User: How can a small protein grip a surface where aromatic and aliphatic side chains lie beside acidic ones, and where a strand offers backbone hydrogen bonds? My target is a tail fiber assembly protein from Providencia.

Target sequence: MTYFYSASFNSFYPSELKEDYVEAGTFPDDSVLVDDDVFLEFSQSIEGKIRVAGKNGFPKWANQPAPSKKELIEQAENEKQQRLIEAESHITILERKVKLGMATESDLNRLTEWEMYSVRVADTDTSFAPDVNWSEKPSDHQVQVT

Starting minibinder, 63 residues: PSRILRALDYAREPIGPPPPRLNGLIEELEAAPDPERYLAGVADLRLRSAHYIYIRDYLERNP

A model of the two together, with the target as the first chain:
Amino acid sequence: MTYFYSASFNSFYPSELKEDYVEAGTFPDDSVLVDDDVFLEFSQSIEGKIRVAGKNGFPKWANQPAPSKKELIEQAENEKQQRLIEAESHITILERKVKLGMATESDLNRLTEWEMYSVRVADTDTSFAPDVNWSEKPSDHQVQVT
Amino acid sequence: PSRILRALDYAREPIGPPPPRLNGLIEELEAAPDPERYLAGVADLRLRSAHYIYIRDYLERNP
């Protein structure tokens, strides 16, 4: 299978469908037919790279741009919400055990730890992302008592 | 996820949108309970969608 590449759309178009694209009026004006090895190389995903249009109308690799400050803050806010949801799931179950008279001494300690963690995560300042000081999660690690 | 839906995800960025006449096939594939059975049953004209053609090409190269 051969493909066209459009620099203006930074996308590949199967040559088999050219007539369908032309009939629809959606075949890019700057389309160029590319060798199969060009298509295979530049249609893949490479860590830390993005495909960009070269000035000759062919694809090339560029370094992935660094996230903006806004994007870093959004990523940190998303992680904050994920941590809060996880803490709430633990608290809900542990509170249910207490209400039903099924809680052990360990369950009561874990409930306090998750409640403290939840408050600390809620108070975490994400405005200095990516430099965010996340509180350590309660006892997800097995503690050996020798 | 199924190999078909993973191949579709890989195709979305590098492959241009399908011609308008065939653009509905992507939505039908995503909504199908069994994407492999759906794809096998699609008529030849529907297999001319850019993303369907790429998915077949990808699966043939990565068995």

Reply: It has to cover the greasy parts without stranding polar groups. Initially, binder P14 and G16 make backbone hydrogen bonds with target F12, binder P19 and P20 rest against the target helix carrying D20, Y21 and A24, and binder helix 4 covers target P14, L17 and F39. All structures and outcomes here are computed, with nothing measured.

User: Where does S to P at position 49 belong: stronger binder, weaker binder or no change?

Reply: A much stronger binder, as predicted, and the new baseline. The serine in helix 4 only grazes target L17, and proline has no lasting contact. The binder repositions, so its R48 and H51 hydrogen-bond to target E16 and D20, while a salt bridge to target R51 goes. The benefit therefore seems indirect.

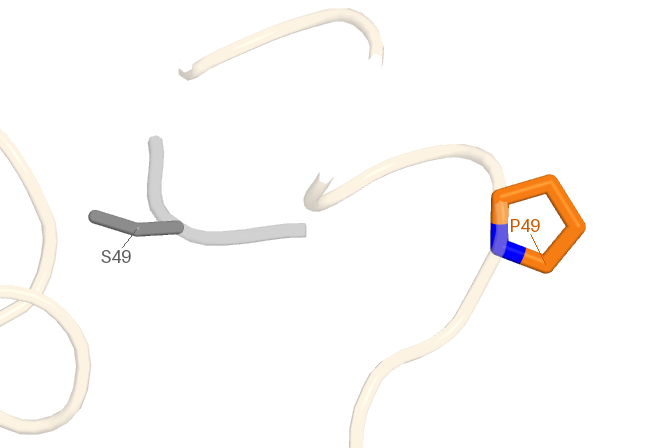
S to P at position 49, with the old binder overlaid on the new pose, the old side chain gray and the new orange; target residues, blue in close-ups, are too distant to appear. Here and below, any dashes link polar atoms that lie close in one sampled model; the text follows the consensus of the predictions, so the two can differ.

User: Is the mutant with P to N at position 20 predicted to bind better?

Reply: No, far worse. This helix 2 proline lies against target A24 and T26, and with asparagine the binder cannot be placed reliably. A rigid, nonpolar ring probably suits those small side chains better than a flexible amide.

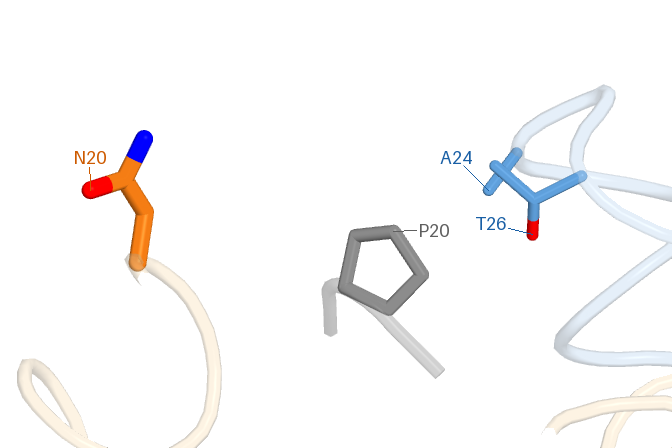
P to N at position 20, overlaid on the earlier pose, with target A24 and T26.

User: How do R to A at position 12, R to K at 21 and R to I at 48 alter recognition?

Reply: Predicted recognition worsens sharply. Binder position 12 has no stable contact either way, but binder R21 and R48 both lose salt bridges to target D20. Isoleucine leans on target E16 and L17 instead. Lost charge pairing may explain the drop, though no single mutation can be blamed.

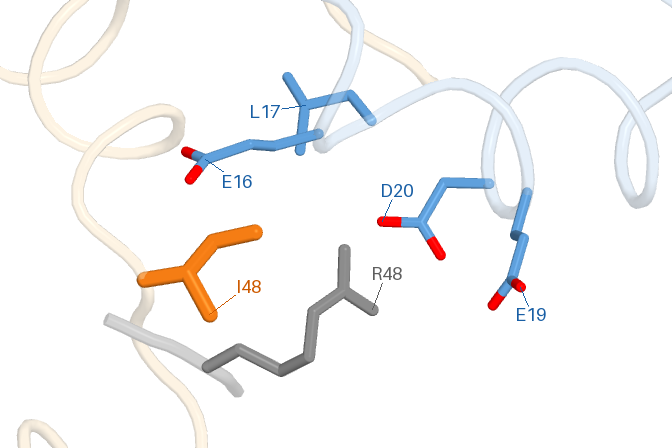
R to I at position 48, with target E16, L17, E19 and D20.

User: Stronger, weaker or unchanged for R to E at position 48?

Reply: Much weaker, by prediction. The arginine bonds to the backbone of target E16 and pairs with D20, whereas the mutant finds no dependable pose. That acidic patch plausibly repels glutamate.

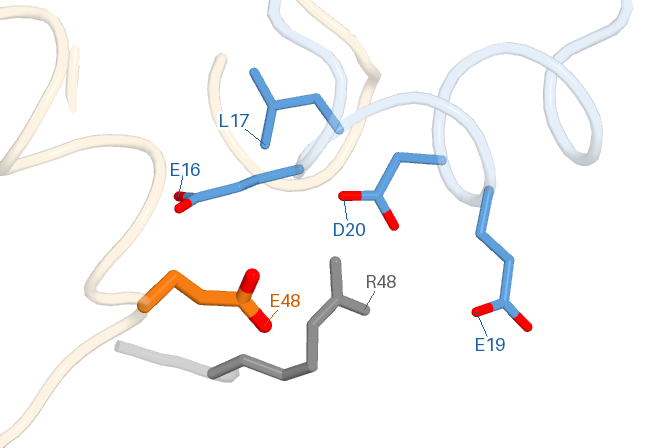
R to E at position 48, with target E16, L17, E19 and D20.

User: Do Y to W at position 54 and D to P at 57 make a better binder?

Reply: Yes, predicted better, and both join the baseline. Tryptophan covers target P14 and L17 as tyrosine does, and neither residue at 57 holds a contact. The pose moves, and binder R48 trades its polar bonds for packing against target E16 and L17. A broader ring may suit this nonpolar patch, but the two effects cannot be separated.

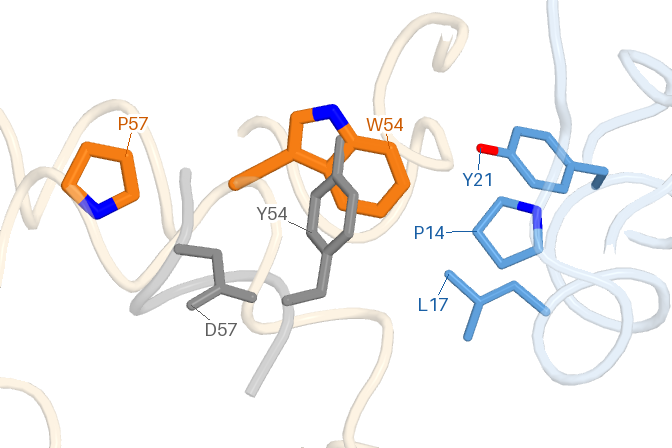
Y to W at position 54 and D to P at 57, old binder overlaid on the new pose, with target P14, L17 and Y21.

User: What does A to S at position 50 do to recognition?

Reply: Predicted recognition is about the same, so alanine stays. Serine keeps the packing against target P14, E16 and L17, adds a hydrogen bond to E16 and loses M1. The new bond may merely repay the cost of taking a hydroxyl out of water.

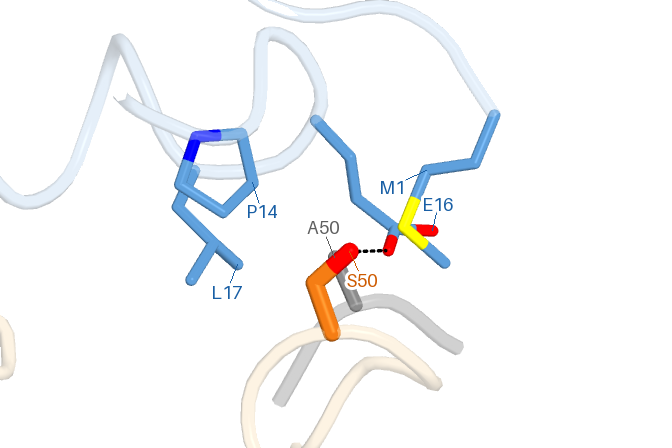
A to S at position 50, with target M1, P14, E16 and L17.

User: How would you class R to K at position 12, P to S at 20 and P to A at 49?

Reply: As a far weaker predicted binder, with no trustworthy pose. Binder R12 and P49 only brush the target, while P20 sits against target A24 and T26. Losing that ring is a reasonable suspect, given the asparagine result, but it is not isolated here.

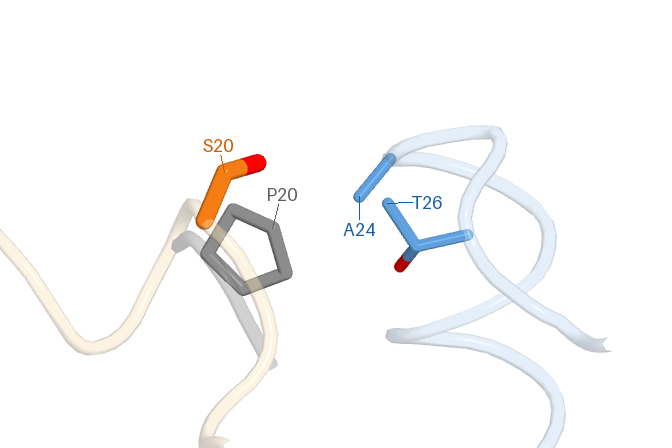
P to S at position 20, with target A24 and T26.

User: Is P to D at position 49 expected to improve binding?

Reply: No, it is predicted far worse. Proline skims target M1 and E16, and aspartate holds neither. The binder shifts, its R46 gaining a salt bridge to target D20 as its R48 leaves target E16 and L17. An acid near this acidic helix may be unwelcome.

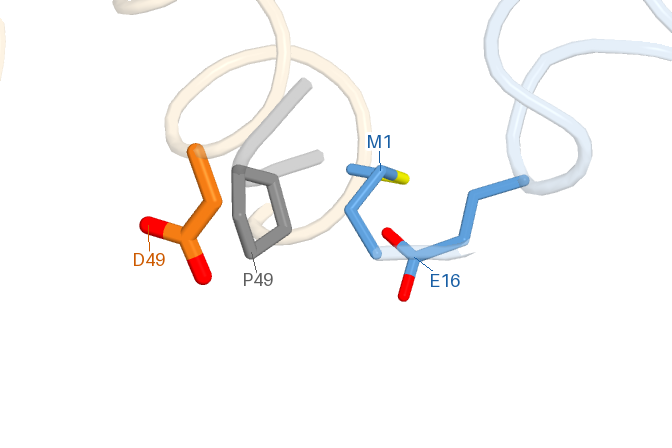
P to D at position 49, with target M1 and E16.

User: Does E to Q at position 13 change recognition?

Reply: It is essentially unchanged in the prediction, and the baseline stands. Either side chain in helix 1 only grazes target R51, so the charge seems to matter little in this pose.

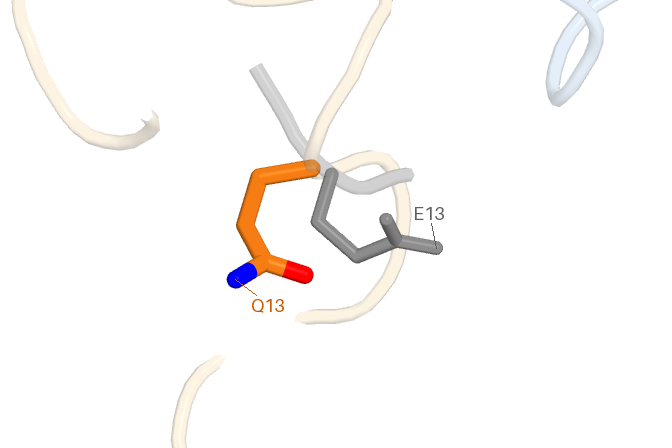
E to Q at position 13, with no target residue near enough to draw.

User: Stronger, weaker or the same with R to M at position 21, P to E at 49 and A to V at 50?

Reply: Predicted weaker. Methionine gives up the salt bridge to target D20, and glutamate finds no steady partner. Where alanine nestles among target M1, P14, E16 and L17, valine keeps only L17 in a shifted pose. Its branching may crowd the spot, though the other mutations could contribute.

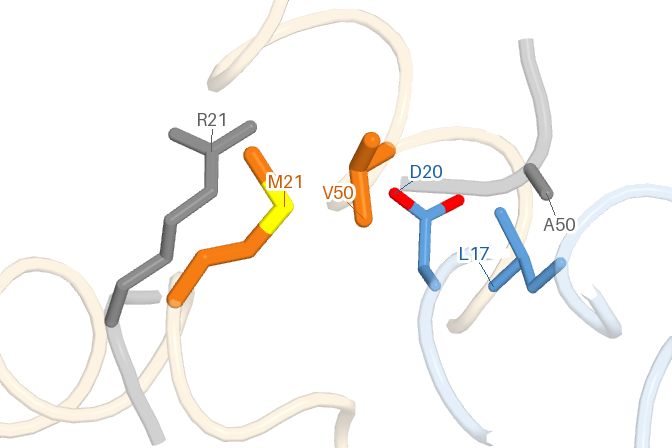
A to V at position 50 and R to M at 21, old binder overlaid on the new pose, with target L17 and D20.

User: Is a mutant with G to F at position 16, P to N at 18 and R to A at 21 the better binder?

Reply: No, predicted much worse, without a settled pose. In the baseline, binder G16 pairs backbones with target F12, P18 brushes target Y21, and R21 bridges to target D20. A bulky ring replacing the loop glycine could obstruct the strand, although this combination cannot prove it.

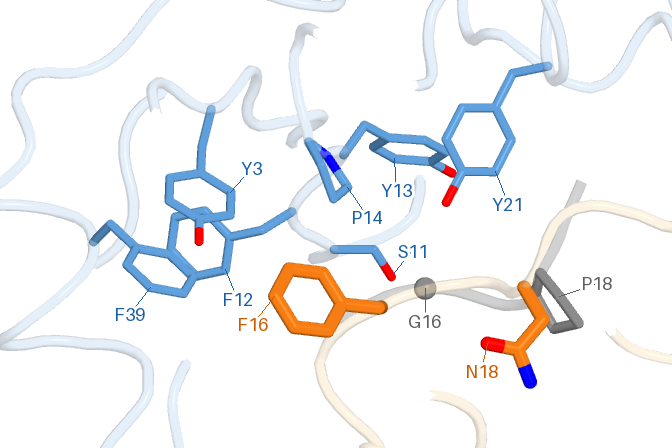
G to F at position 16 and P to N at 18, with target residues including F12, Y13 and Y21.

User: How does recognition respond to R to A at position 12, E to Q at 13 and P to V at 18?

Reply: It is predicted to worsen. Alanine loses a faint contact with target R51, glutamine engages target I50 and R51, and valine grazes target Y21 as proline does. Backbone pairing with target F12 passes from binder P14 to I15. These mixed exchanges do not clearly explain the decline.

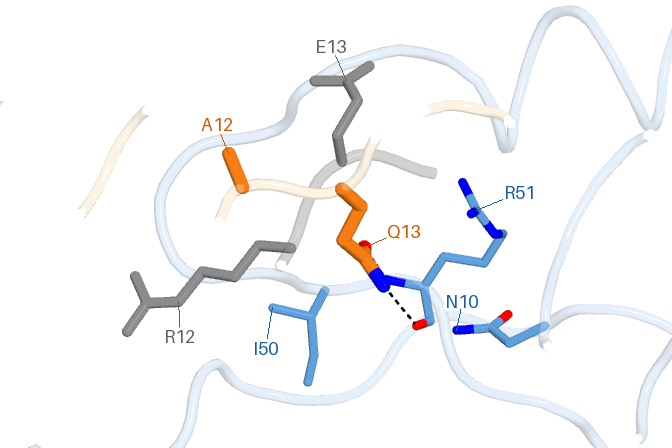
E to Q at position 13 and R to A at 12, old binder overlaid on the new pose, with target N10, I50 and R51.

User: Which bin takes G to L at position 16, R to L at 21 and H to E at 51?

Reply: Weaker predicted binding, by a wide margin, and no reliable placement. The replaced glycine bonds to target F12, while the arginine and histidine both engage target D20. Bulk beside the strand and an acid facing D20 are both plausible causes.

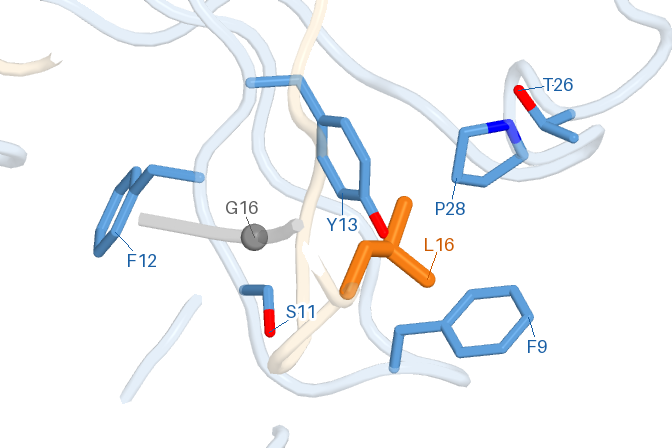
G to L at position 16, overlaid on the earlier pose, with target residues including S11, F12 and Y13.

User: Should P to Q at position 14, R to A at 21 and P to S at 49 bind better?

Reply: Yes, predicted better, and all three enter the baseline. Glutamine keeps proline's contact with target S43, adds S45, and bonds through its backbone to target R51. Binder I15 takes over the pairing with target F12 from positions 14 and 16. Neither A21 nor the restored S49 holds the target, so this shifted pose manages without the R21 salt bridge or the once helpful P49. The new strand pairing may be responsible, but credit belongs to the set.

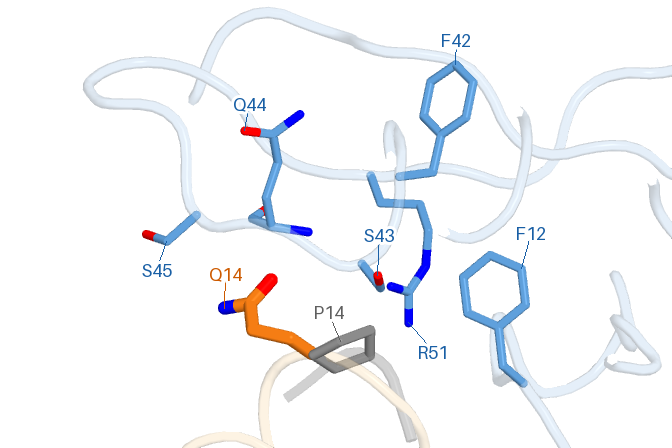
P to Q at position 14, with target residues including F12, S43, S45 and R51.

User: How does Q to N at position 14 affect recognition?

Reply: Modelled recognition is comparable, so glutamine stays. The shorter amide loses target S45 but retains S43 and the backbone bond to R51, suggesting that S45 adds little.

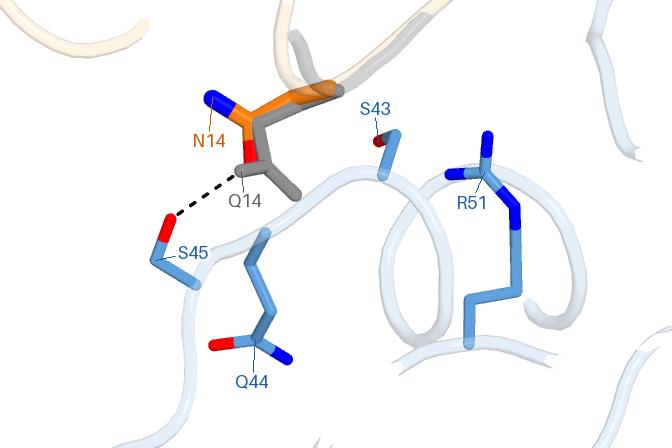
Q to N at position 14, with target S43, Q44, S45 and R51.

User: Stronger, weaker or unchanged for Y to F at position 10, Q to Y at 14 and P to E at 19?

Reply: Predicted far weaker, with the pose left uncertain. Baseline Y10 bonds to the backbone of target S43, Q14 lies against target S43 and S45, and P19 covers target L17, D20 and Y21. The missing hydroxyl, the larger ring or an acid beside D20 could each hurt.

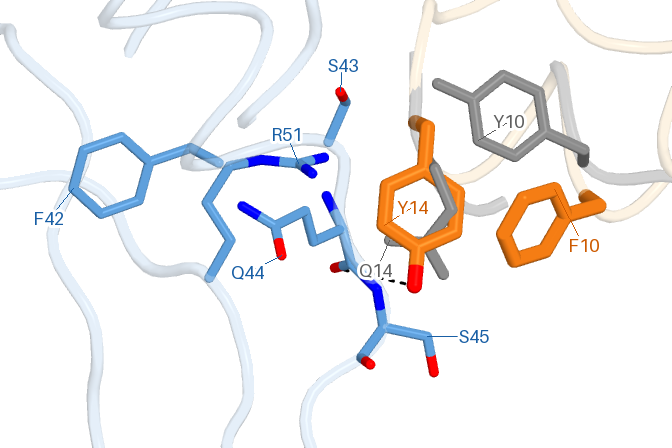
Q to Y at position 14 and Y to F at 10, with target F42, S43, Q44, S45 and R51.

User: Do I to P at position 15, I to K at 53 and P to I at 57 give the better binder?

Reply: No, predicted far worse, and no convincing pose emerges. Binder I15 pairs with target F12, I53 covers target P14, E16 and L17, and P57 now meets target F39. Proline lacks the backbone NH that strand pairing may need, and lysine brings charge to a largely nonpolar patch, but the blame cannot be apportioned.

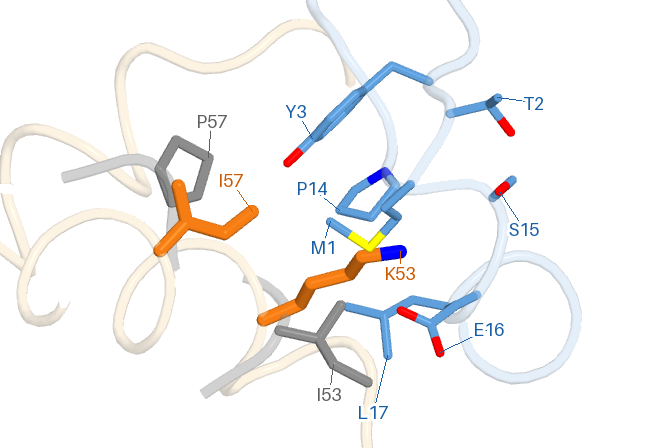
I to K at position 53 and P to I at 57, overlaid on the earlier pose, with target residues including P14, E16 and L17.

User: What happens to recognition with Y to N at position 10, I to M at 53 and R to Y at 61?

Reply: It worsens greatly in the prediction. Binder Y10 and R61 both hydrogen-bond to target S43, with R61 also reaching the backbone of target L40, and their replacements hold no contact. Methionine keeps target E16 and L17 but swaps P14 for M1. Losing the bonds around S43 is a likely contributor.

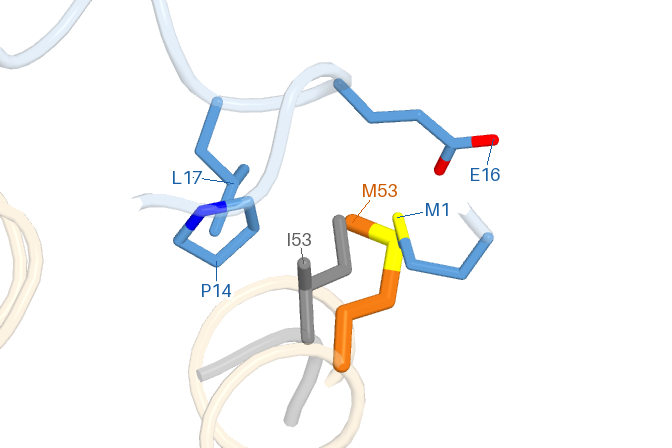
I to M at position 53, with target M1, P14, E16 and L17.

User: Which design comes out best, and what does this target want?

Reply: The best carries Q14, A21, W54 and P57, with position 49 back to serine, and is predicted to bind far better than the start, in a confidently modelled pose.

Final sequence: PSRILRALDYAREQIGPPPPALNGLIEELEAAPDPERYLAGVADLRLRSAHYIWIRPYLERNP

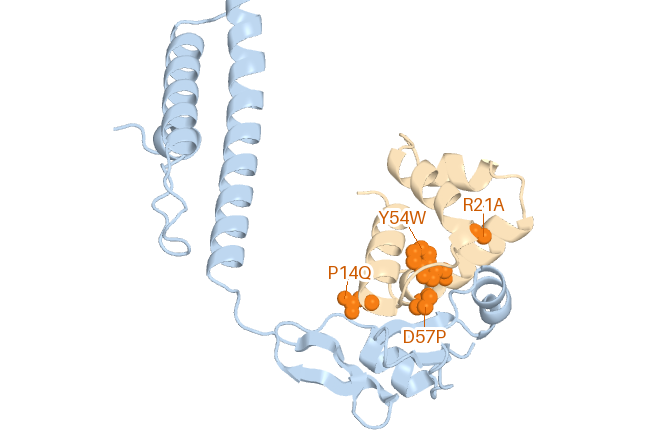
The final complex, target pale blue and binder pale orange, with side chains that differ from the start as orange spheres.

The predictions favor a binder whose backbone pairs with target F12, using a hydrophobic I15 followed by a tiny G16. They favor proline rings at binder positions 17, 19 and 20 against target Y13, Y21 and A24, with the clearest evidence for position 20. Nonpolar I53 and P57 cover target P14, L17 and F39, and binder R56 pairs with target E16. Around target S43, they favor hydrogen-bond donors at binder positions 10 and 61 and either amide at 14.

They disfavor acids at binder positions 48 and 49, near the target's acidic helix. Less certainly, since those mutations come in groups, they disfavor bulk at 16 or 50, proline at 15, and charge at 19 or 53.